Designing a minibinder for a thioesterase superfamily protein

The target is a thioesterase superfamily protein from Actinomycetes, with this sequence: MDAYGHVNNAVFVRYLEEARIDFLFRPDKDFKQGSVVTRHEIDYKRQLVHRHAPVDIELWVEEIRAASFKVAYEVKDPGQVYVRATTVIVPFDFQAQRPRRLTAEEREFLEEYRDTEDGPDDKKRRIGDEAVAA

Its site combines an exposed strand edge, a hydrophobic patch beside a helix, and many acidic side chains. The 92-residue binder starts as: GAIEEVLKKLEKLKKIKDKDEIVRQAVYIIKDYRKKLNKEDVKKILKILKEIDEDVYKEFSKNIYKIMRSKRLRFGIYDGKLIPWFFPDDNR

Co-folded model of the target and the binder:
Amino acid sequence: MDAYGHVNNAVFVRYLEEARIDFLFRPDKDFKQGSVVTRHEIDYKRQLVHRHAPVDIELWVEEIRAASFKVAYEVKDPGQVYVRATTVIVPFDFQAQRPRRLTAEEREFLEEYRDTEDGPDDKKRRIGDEAVAA
Amino acid sequence: GAIEEVLKKLEKLKKIKDKDEIVRQAVYIIKDYRKKLNKEDVKKILKILKEIDEDVYKEFSKNIYKIMRSKRLRFGIYDGKLIPWFFPDDNR
């Protein structure tokens, strides 16, 4: 908490990291085979006044590639976003000392948390078809 | 099958005293298997959660289908503390 009673930026970074670690390093199913963080992007949209009422953090997978994936976050209230962020993560083989591809199991796990609003087959195709066909 | 794996993992939660940790792990177990679980499986899951902790059971009985449908993890911030799977609606 900063001197003005707001949650400071370093505290948000800690919350996002805690959430990401909780997601990736779970007791039974995790990325313990190795990975590295290569990029964080954090947008501080609005200050959060310290309060007793709760505030939400959502975490999801935004993008999955053969040898990387991106985690996204929002810190928010209904109708108001305080922080948006992303983290790029690269699977890594520490024995070979190089990036590795996601395994099928890792990809399946990440897919369960991928938000596909951009790609719903029926909804996006129908909207695009109507706009183009006219 | 999938329900047997889920129940085996949930059984291990009986050793845990921290309710937040129980909730955290149970949410992940349920979400990881959600496409392989049916309504009868949900009944079995709720039964074992009740054996584990009555308050955890009450929370999951209200929210299990929301947990299964959501593709996003949710956390809450309360007084500088991150808590797992927070549902910030009027029902909380």

All structures and changes in binding described here come from computation, not experiment. Initially, the binder's first strand pairs its L73, F75 and I77 backbones with target L59, I57 and V55, while its second helix lies against target D22, R26, E112 and Y113. Each design makes swaps in the incumbent, the best binder so far, and is compared with it. Residues belong to the binder unless marked as the target's.

1. Good or bad for predicted binding: E5K+G76V? Neither, so the start remains the incumbent. Position 5, in the first helix, has no lasting target contact with either charge. In the first strand, G76 only grazes target V55, whereas valine rests against target P54.

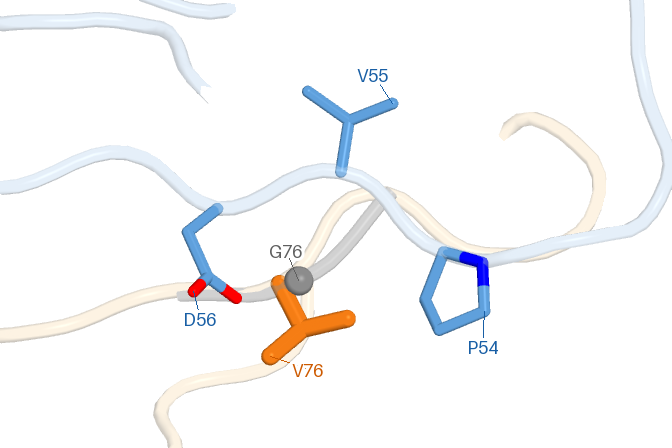
G76V beside target P54, V55 and D56, with the old residue gray, the new one orange and the target's residues blue. Each close-up shows one of several predicted models, with close polar atoms joined by dashes; a bond that most other predictions lack is treated as absent in the text.

2. How does D20F+G76V affect binding strength? It is predicted to stay about the same, and neither swap is kept. V76 again meets target P54, while position 20, in the second helix, stays out of the interface.

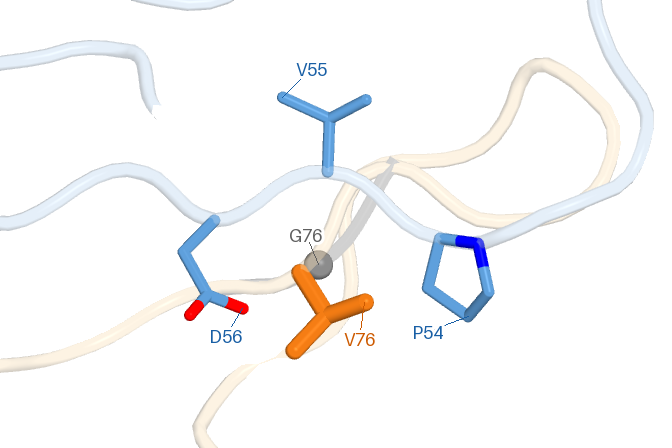
G76V with target P54, V55 and D56.

3. Weaker or stronger: the binder with Y28W+K71Q? Weaker, by prediction, so the incumbent stays. Y28, in the second helix, hydrogen-bonds to target D22 and to the backbone of target D22 and F23. Tryptophan lacks the hydroxyl and simply leans on target R26 and P27. In the loop before the strand, K71 lies against target R114, which glutamine only brushes. Either loss could matter.

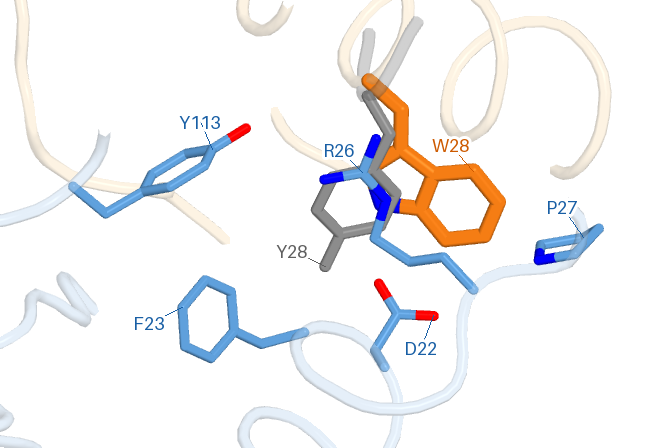
Y28W with target D22, F23, R26, P27 and Y113.

4. Is K71I+F75Y+Y78R good or bad for binding? Very bad in the model, and it is discarded. I71 leaves target R114 for target F23, R26 and Y113, and pairs with the backbone of target L59, originally L73's partner. Position 75 gives up its packing against target A19 and D22, and its backbone bond moves from target I57 to V55. R78 loses tyrosine's contact with target P54. The strand appears to slip by two residues, perhaps because a hydrophobic residue at 71 competes for L73's place.

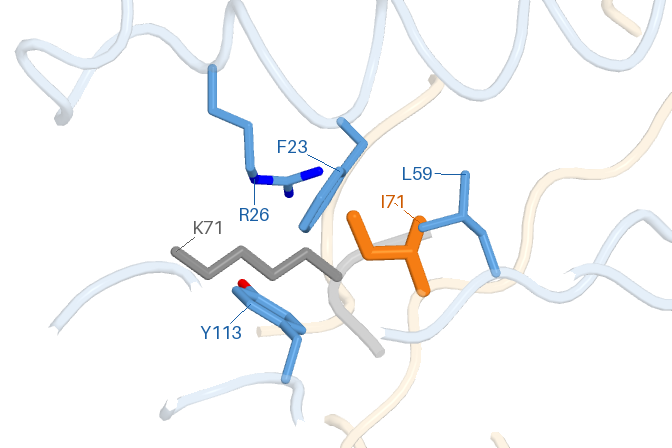
K71I with target F23, R26, L59 and Y113, the old binder overlaid on the new pose.

5. What does G76V+P84L do to binding strength? Predicted strength increases, and this becomes the incumbent. Valine again adds packing against target P54, while position 84, in the second strand, holds no target contact before or after. Since G76V brings no gain with its earlier partners, leucine may help, perhaps by restoring the backbone NH that proline lacks, but neither swap is tested alone.

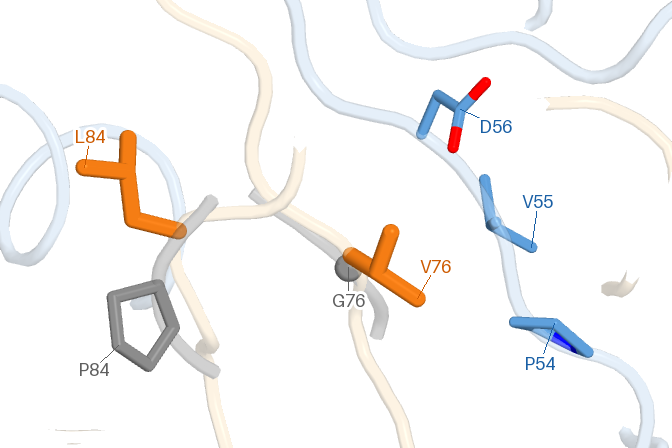
G76V+P84L with target P54, V55 and D56.

6. Is the binder weaker or stronger with K35R+R72K+K81M? It is computed to be weaker, and the swaps are dropped. Loop residue R72 lies against target W60 and forms salt bridges with target E58 and D115. Lysine keeps the bridge to E58 but loses target D115, suggesting that arginine's broad charged tip matters. R35, in the second helix, still touches target E112, while second-strand M81 loses a faint touch on target Y15. The pose also shifts, and R34 loses its bridge to target E112.

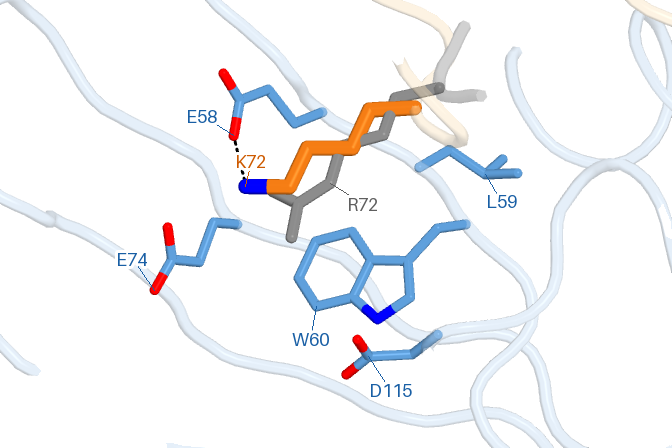
R72K with target E58, L59, W60, E74 and D115.

7. Good or bad for binding: Y28Q+K71N? Very bad, as predicted by the model, so the incumbent holds. Glutamine still hydrogen-bonds to the side chain of target D22, but loses tyrosine's backbone bond and packing there. N71 keeps lysine's contacts and adds a bond to the backbone of target R114, while L73 stops packing against target L59. Losing the tyrosine is a plausible cause, although both designs that replace it also change position 71.

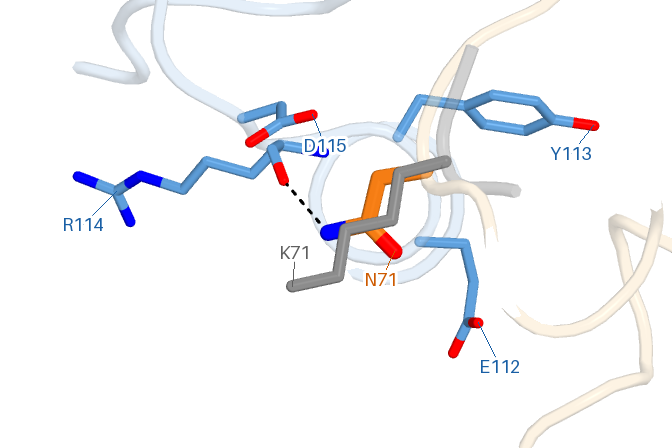
K71N with target E112, Y113, R114 and D115.

8. What is the impact of K36Y+R72I on binding strength? Predicted strength decreases, and neither swap survives. Y36, in the second helix, gains a hydrogen bond to target E108 where lysine has no steady partner. I72 still touches target E58 and W60 but cannot form arginine's salt bridges, a loss that probably outweighs the gain.

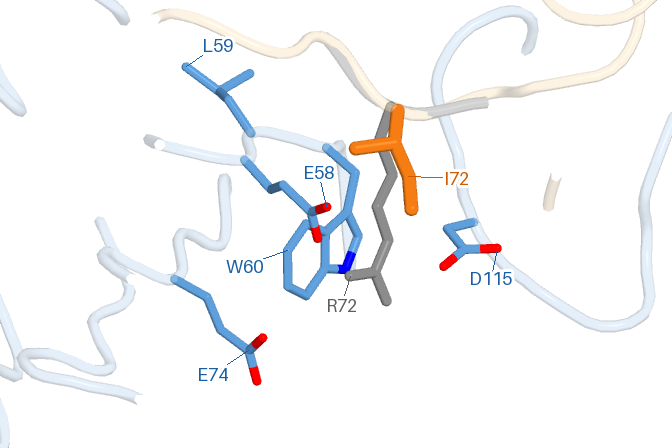
R72I with target E58, L59, W60, E74 and D115.

9. Weaker or stronger: the binder with K36T+I52V? Stronger in the prediction, making it the new incumbent. Neither position 36 nor position 52, in the third helix, steadily touches the target before or after, so the contacts do not explain the gain.

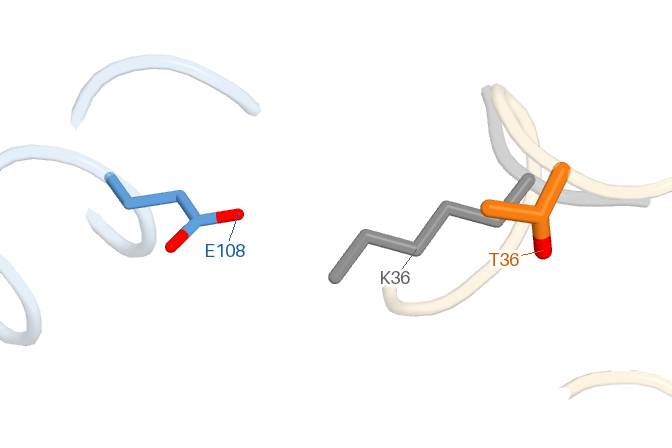
K36T with target E108.

10. Does R72P+F75S help or harm binding? It is predicted to harm it greatly, and is set aside. In the incumbent, R72 bridges to target E58, D115 and E117, and F75 nestles against target A19, D22 and L59. The variant cannot be placed reliably, so its contacts are unknown, but removing both the charge and the ring probably costs important anchors.

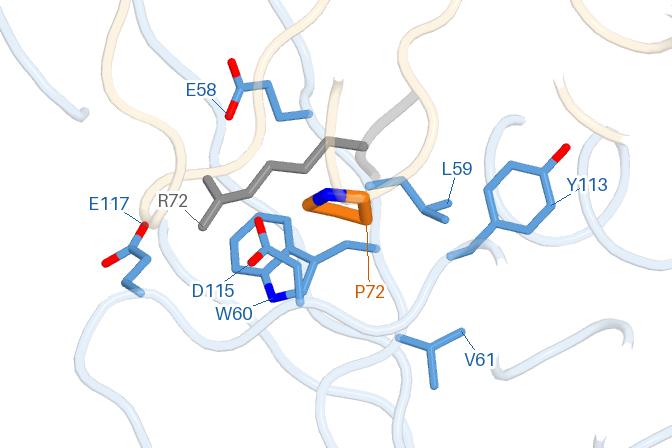
R72P overlaid on the incumbent's pose, with target E58, L59, W60, V61, Y113, D115 and E117.

11. How does binding strength respond to R72P+L82V? Computed strength falls sharply, and the incumbent stands. Proline touches target E58 and W60 but makes none of arginine's salt bridges. In the second strand, V82 keeps leucine's contacts with target Y15, E18 and A19 and adds target I57. The binder shifts, and R34 and K35 lose their bridges to target E112. R72P seems the likelier cause.

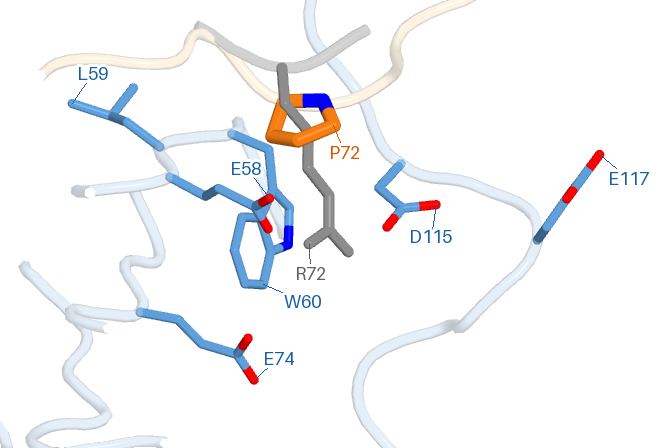
R72P with target E58, L59, W60, E74, D115 and E117.

12. Does K71V+R72W make binding weaker or stronger? Much weaker, the model predicts, so it is not kept. V71 leaves target R114 and D115, meets target F23 and pairs with the backbone of target L59. W72 loses the salt bridges and lies against target D56, E58 and K76. As in design 4, a hydrophobic residue at 71 accompanies an apparent slip of the strand.

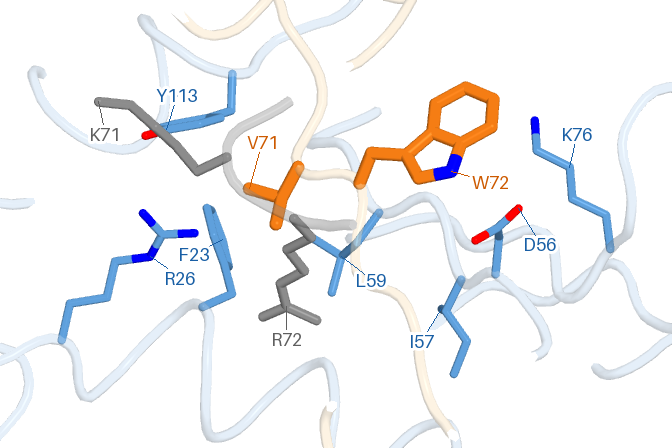
K71V+R72W with target F23, R26, D56, I57, L59, K76 and Y113, the old binder overlaid on the new pose.

13. Good or bad for binding: K31Y+F75P+I77V? Very bad by prediction, leaving the incumbent in place. Beforehand, K31 in the second helix rests on target Y113, I77 on target Y15 and I57, and F75 pairs with the backbone of target I57. No dependable pose emerges afterward. Proline cannot donate a backbone hydrogen bond and may break the strand pairing, though the other swaps could contribute.

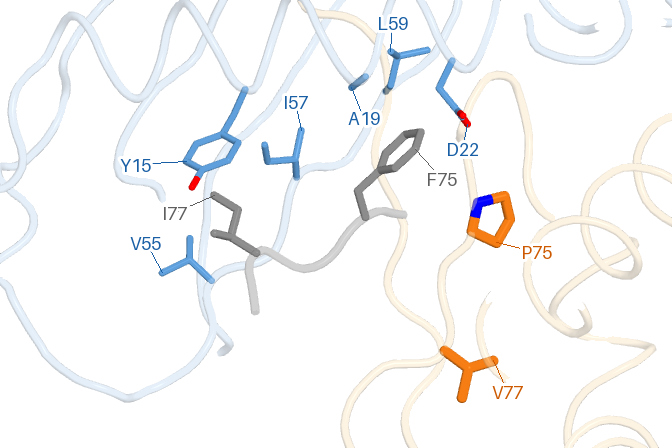
F75P+I77V overlaid on the incumbent's pose, with target Y15, A19, D22, V55, I57 and L59.

14. What effect does G1S+M68P+V76I have on binding strength? Predicted strength drops steeply, and the design is rejected. In the incumbent, N-terminal G1 and fourth-helix M68 have no lasting target contact, and V76 only skims target P54, V55 and D56. The variant's placement is uncertain, so contacts offer no explanation. Proline may disrupt the helix that precedes the binding loop.

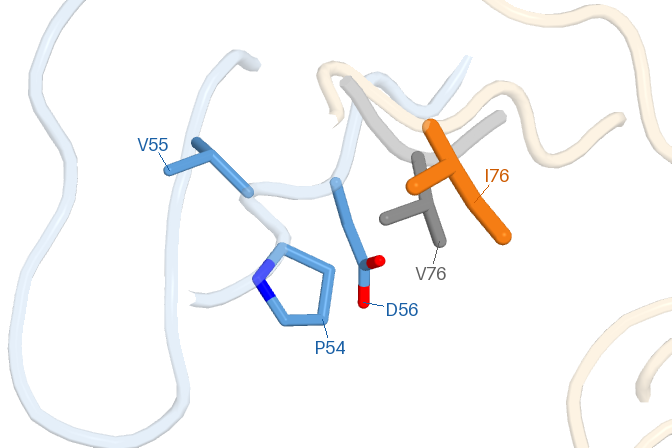
V76I with target P54, V55 and D56.

15. Weaker or stronger: the binder with L73D+K81L? Far weaker in the model, so the incumbent remains. L73 sits among target F23, L59 and Y113. Aspartate keeps the backbone bond and forms a salt bridge with target R26, but gives up that hydrophobic packing, which is probably worth more. L81 loses only a glancing contact with target Y15.

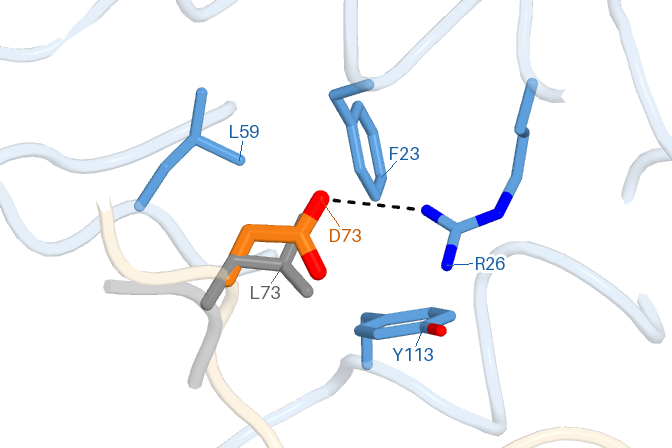
L73D with target F23, R26, L59 and Y113.

16. Is G1S+I83F+F87P good or bad for binding? Good, according to the prediction, and it becomes the incumbent. These positions, at the N-terminus, in the second strand and in the following loop, make no steady target contact before or after. Elsewhere, R74 moves its packing from target E58 to D56, and Y78 settles against target P54. Any benefit seems indirect and cannot be assigned to one swap.

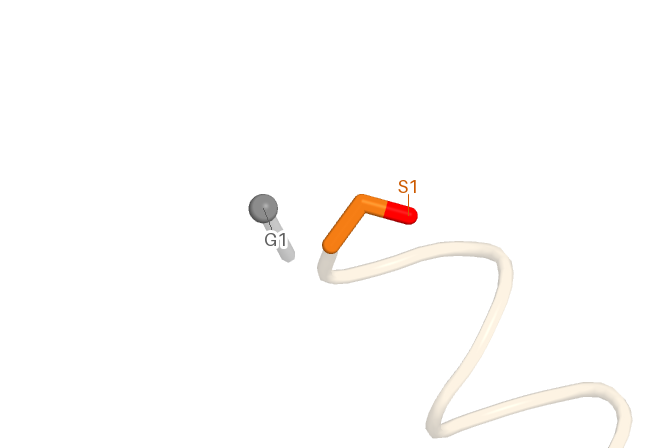
G1S, with no target residue near enough to draw.

Design 16 is the best overall and is predicted to bind far better than the start, with a confidently modelled interface. It carries G1S+K36T+I52V+G76V+I83F+P84L+F87P: SAIEEVLKKLEKLKKIKDKDEIVRQAVYIIKDYRKTLNKEDVKKILKILKEVDEDVYKEFSKNIYKIMRSKRLRFVIYDGKLFLWFPPDDNR

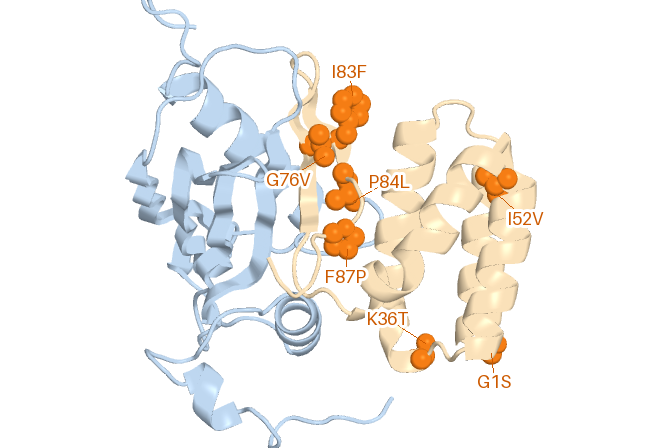
The final complex, with the target pale blue, the binder pale orange and side chains that differ from the start as orange spheres.

Against this target, the predictions favor a strand that pairs with target V55, I57 and L59 and covers the neighboring hydrophobic patch with nonpolar side chains, as L73, F75 and I77 do, supported by L82. They favor arginine at 72 to span target E58 and D115, and tyrosine at 28 to bond with target D22. Complementary charges surround this core: R24, R74 and D32 face target D22, D56 and R26 respectively, and R34 and K35 face target E112.

Designs fare worse when they replace R72 or Y28, put a charge at 73 or a hydrophobic residue at 71, alter F75, or place proline at 68, though each of these comes with other swaps. The predicted gains come from keeping the core intact while changing positions that mostly do not touch the target.